Student: The target is the F subunit of a vacuolar H+-transporting two-sector ATPase from Desulfuromonadales. The site is largely nonpolar, with charged groups and exposed backbone around it. How can a 73-residue minibinder cover the greasy surface while accommodating the polar parts?

Target sequence: MDIFVLGSEEVVVAFAMGGMAGRTVSDRREARDALNVDFAAEEIRLLVIEEQVAEMARDRVEALKLDPKAPLIVEVPGLSGPLEERRTPLEMVRRALGIEL

Starting binder: SRRRSSSGSESEEDKEEKKLEVIRKKLAQKPDLIDEFKEFMSEQFKKNPGSDPEELERFEYFADVTIEQLMSL

Tutor: It begins by laying two helices across the site, and we can compare each mutant with the baseline, the best design so far. All structures and outcomes here are computed, with none measured in the laboratory.

Student: What does L27->G do in the binder's first helix?

Tutor: It underperforms in silico. L27 only grazes target L72, and glycine makes no consistent contact. With so little contact lost, the likelier cost is glycine's tendency to destabilize a helix.

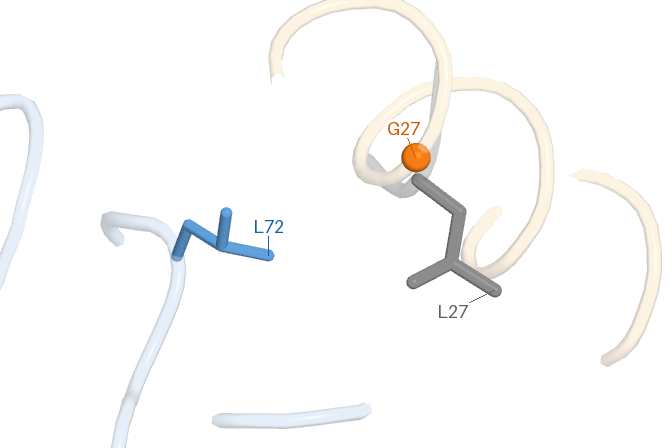
Binder L27->G near target L72, with the old side chain gray, the new one orange and target residues blue. Throughout, dashed lines are the polar contacts of just the one model drawn; the text counts only contacts that most of the models share.

Student: And E36->D, in the same helix?

Tutor: It scores level with the baseline. The shorter acid keeps the salt bridge to target R45. It also lies near the like charge of target D2, at no evident net cost.

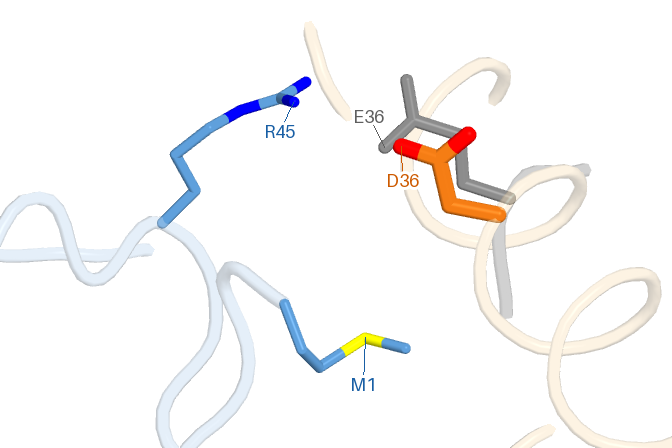
Binder E36->D with target M1 and R45.

Student: What about V22->K together with Y61->I?

Tutor: That mutant scores far below the baseline and has no reliable predicted pose. Binder V22 normally rests against target L66 and P68, while Y61, in the second helix, meets target L79. Adding charge at one nonpolar contact or shrinking the ring at the other could each hurt, but their effects cannot be separated.

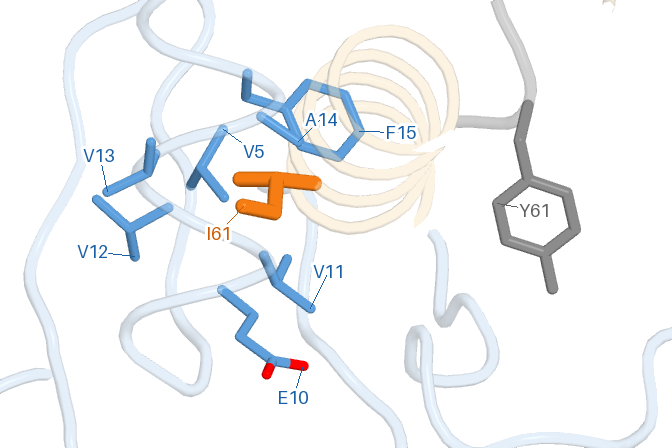
Binder Y61->I, laid onto the baseline pose, with target V5 and E10 through F15.

Student: How does F37->E with L70->K fare?

Tutor: The pair is predicted to be very harmful, and the binder can no longer be placed with confidence. In the baseline, F37 sits against target I3, F15 and M20, and L70 against target L46 and V74. Burying charges on those greasy surfaces is probably costly, though neither substitution can be blamed individually.

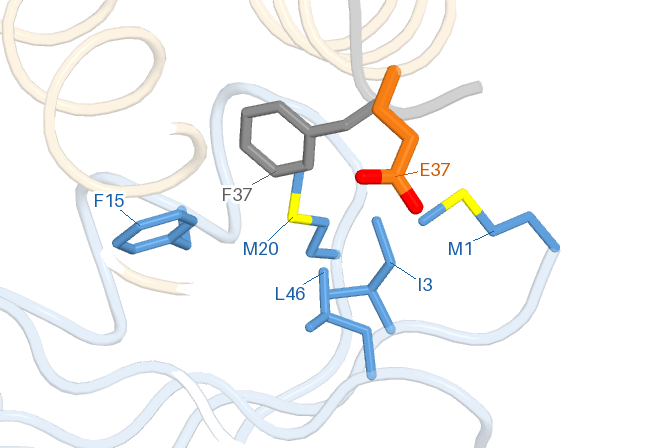
Binder F37->E, laid onto the baseline pose, with target M1, I3, F15, M20 and L46.

Student: What happens with T66->F in the second helix?

Tutor: It scores below the baseline. Threonine just brushes target F15, V48, V74 and V76, whereas the ring presses against F15, L46, V48 and V74. Binder Y61 gains target L83, but binder F37 loses F15 and binder L70 loses L46. The ring seems to crowd out neighbours that already cover this surface.

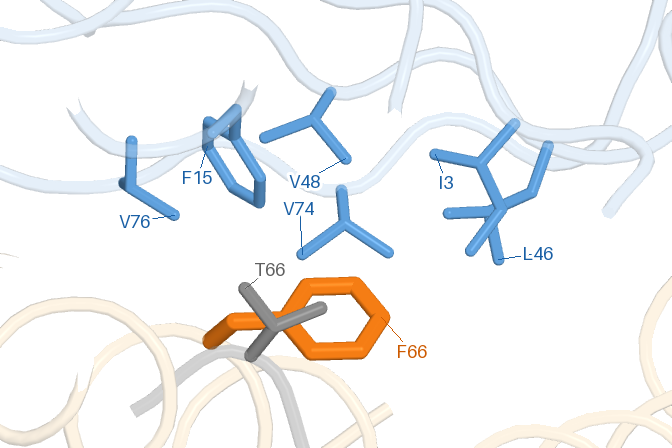
Binder T66->F with target F15, L46, V48, V74 and V76.

Student: Does E55->L change anything?

Tutor: It is predicted to be harmless, without helping. Both side chains lie against target M17, so glutamate's carbon stem may already suffice. New contacts from binder Y61 to target L83 and binder T66 to target V48 bring no clear gain.

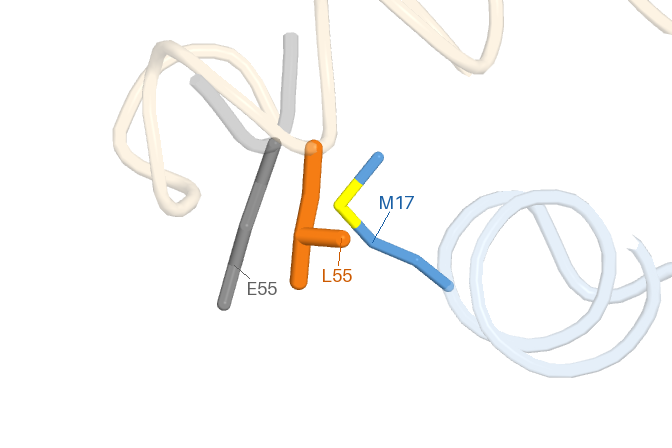
Binder E55->L beside target M17.

Student: And E68->V, further along that helix?

Tutor: The mutant ties with the baseline. Glutamate has no lasting contact, while valine reaches target V93, and binder T66 again meets target V48. Extra nonpolar contact evidently need not improve a design.

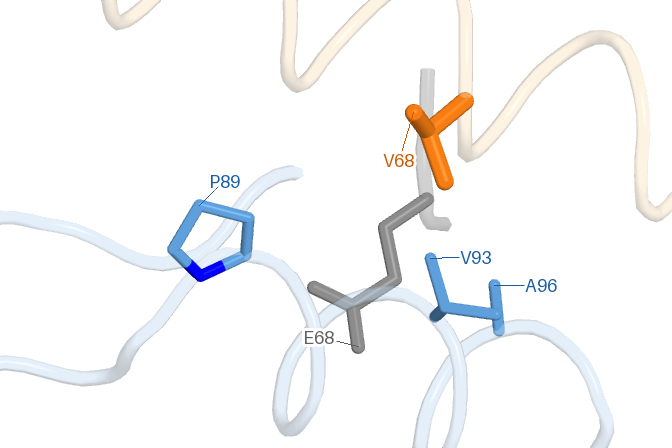
Binder E68->V with target P89, V93 and A96.

Student: What does F62->L do?

Tutor: It outperforms the baseline in silico and is carried forward. The phenylalanine contacts target V11, A14, F15, G78 and L79, and leucine keeps V11, F15 and L79. A smaller, more flexible side chain may fit between the target's helix and loop more comfortably while keeping the site nonpolar.

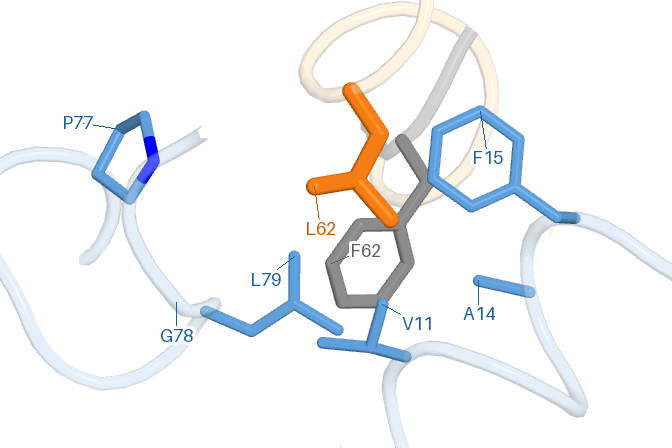
Binder F62->L with target V11, A14, F15, G78 and L79.

Student: On that baseline, what about L73->I at the binder's C-terminus?

Tutor: The predicted effect is neutral. Either isomer leans on target L72, so branching seems unimportant here. A hydrogen bond appears between binder Q29 and target R45, without a clear benefit.

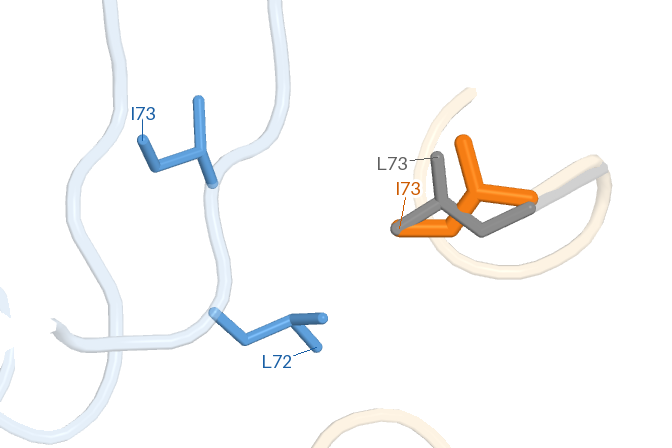
Binder L73->I with target L72 and I73.

Student: How about D32->T in the first helix?

Tutor: It scores much like the baseline. Both residues only skim target R45, which suggests that the negative charge contributes little here.

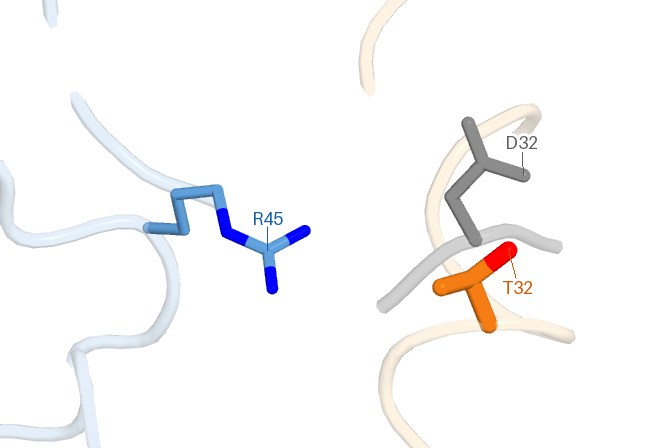
Binder D32->T near target R45.

Student: And its neighbour, L33->E?

Tutor: That substitution is predicted to be harmful. Leucine nestles against target R45, L46 and L72. Glutamate keeps L72 and forms a salt bridge with R45, but loses L46, while binder E36 loses its own bridge to R45. The mutant appears to give up nonpolar packing merely to swap one ion pair for another.

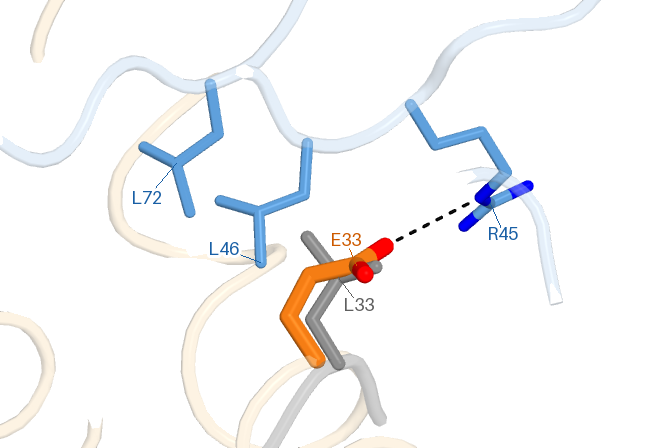
Binder L33->E with target R45, L46 and L72.

Student: What does P53->S do early in the second helix?

Tutor: It makes no real difference in silico. Proline has no persistent target contact, and serine hardly reaches target M17. Nearby changes may offset each other: binder F59 gains target M20 and Q29 bonds to target R45, while binder F40 loses target M1 and G19.

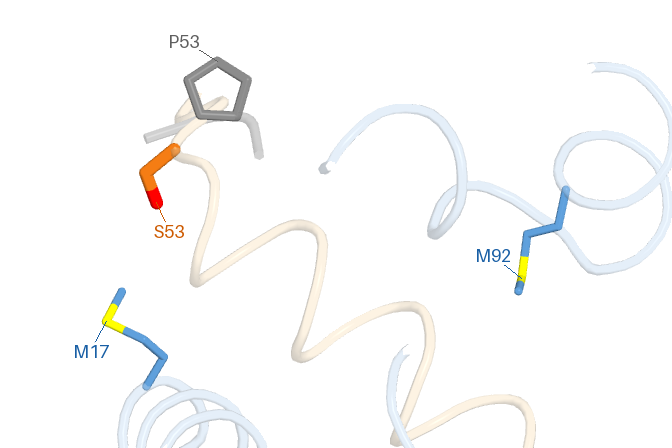
Binder P53->S with target M17 and M92.

Student: What about N48->V, in the loop between the helices?

Tutor: It scores on a par with the baseline. Valine turns a glancing contact with target M17 into proper packing, and binder F59 also picks up M17. As at binder position 55, more grease beside this methionine earns nothing apparent.

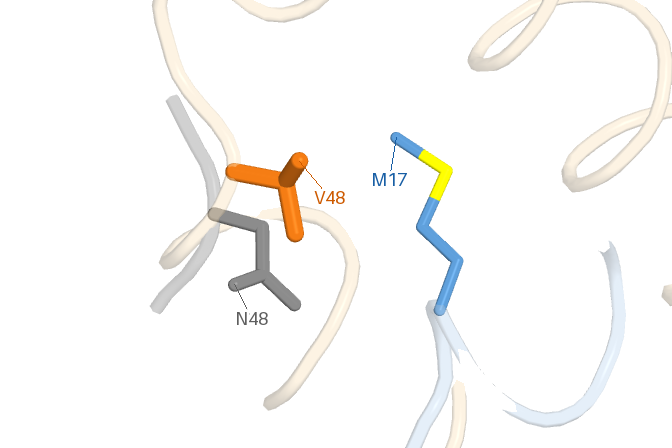
Binder N48->V beside target M17.

Student: How does F40->I do in the first helix?

Tutor: It scores above the baseline and becomes the new one. The ring spreads over target M1, G18, G19 and M20, whereas isoleucine touches only M20. Binder Q29 gains a hydrogen bond to target R45, and binder E36 loses its salt bridge there. These contacts do not readily explain the gain, though less bulk may let the helix settle better.

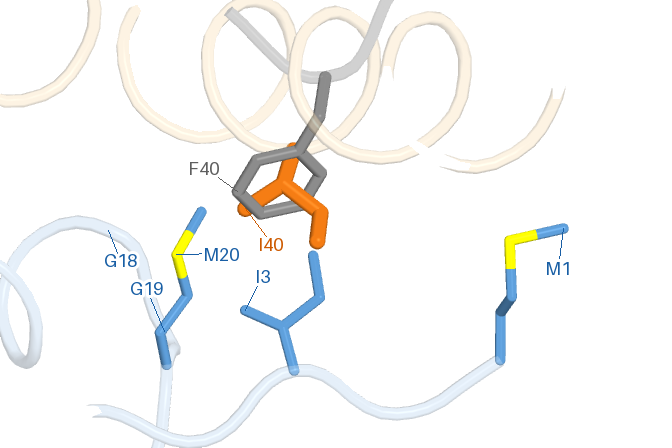
Binder F40->I with target M1, I3, G18, G19 and M20.

Student: And K26->V?

Tutor: It is predicted to be harmless. Lysine hydrogen-bonds to the backbone of target L64, K65, D67, A70 and P71, and rests on P71 and L72. Valine retains only L72. Binder I23, Q29 and L33 lose contacts too, but binder K25 now bonds to the backbone of target D67, and binder K18 and E21 reach target P68. That rearrangement may compensate. The baseline keeps K26.

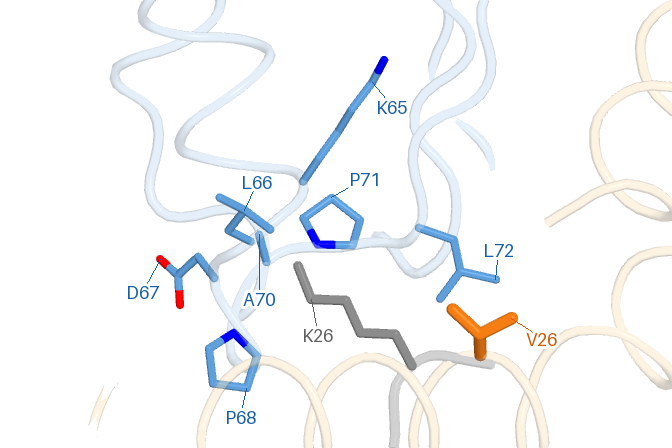
Binder K26->V with target K65 through P68 and A70 through L72.

Student: What about E36->M together with Q69->E?

Tutor: The pair is predicted to be helpful, and both are kept. In this baseline, E36 lies against target M1, while methionine reaches D2 and I3. Q69 rests on target V74, while glutamate only brushes V74, E75 and P77. Binder I40 gains target I3, and Q44 bonds to the backbone of target M17, though Q29 loses its bond to target R45. Better cover of I3 is a plausible cause, but neither substitution is tested alone.

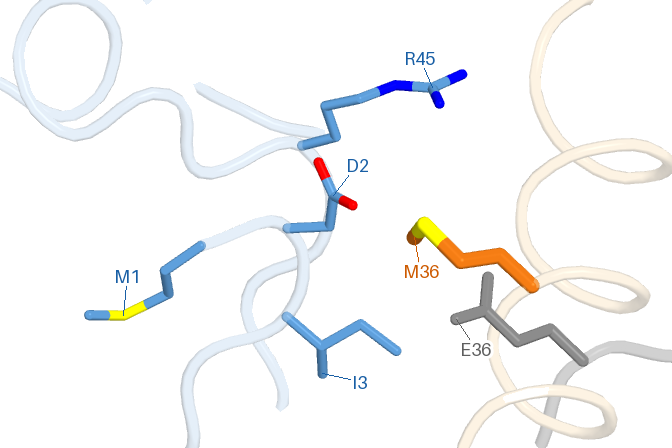
Binder E36->M with target M1, D2, I3 and R45.

Student: Which design comes out best overall?

Tutor: The one combining F62->L, F40->I, E36->M and Q69->E. It scores far above the starting binder, with a confidently predicted interface.

Final binder: SRRRSSSGSESEEDKEEKKLEVIRKKLAQKPDLIDMFKEIMSEQFKKNPGSDPEELERFEYLADVTIEELMSL

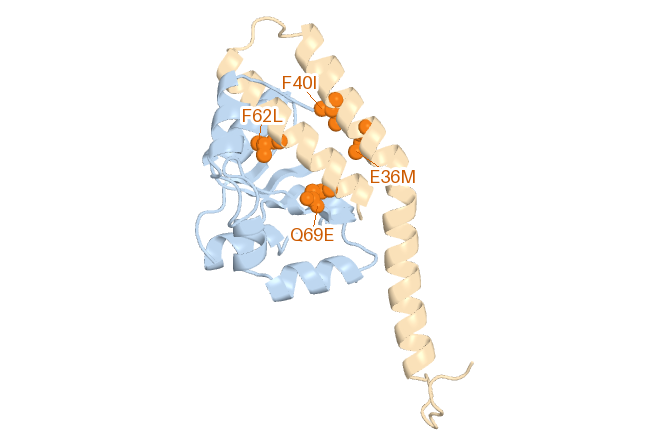
The final complex, with the target pale blue, the binder pale orange and side chains that differ from the start as orange spheres.

Student: So what does this target want from a binder?

Tutor: The predictions favor nonpolar side chains that fit without crowding. In the first helix, that means L33 against target L46 and L72, F37 against target I3, F15 and M20, and isoleucine over phenylalanine at 40. In the second, it means leucine over phenylalanine at 62, facing target V11, F15 and L79, a small residue at 66, and L70 against target L46 and V74. Support for binder F37, L70, V22 and Y61, and for M36 with E69, comes only from paired substitutions.

Polar contacts look more negotiable, since neither binder K26's backbone bonds nor a salt bridge to target R45 appears essential. Added grease at binder positions 48, 55 and 68 brings no predicted gain. The predictions advise against glycine at 27, a bulky ring at 66, and charge at 33 or, probably, the other nonpolar anchors.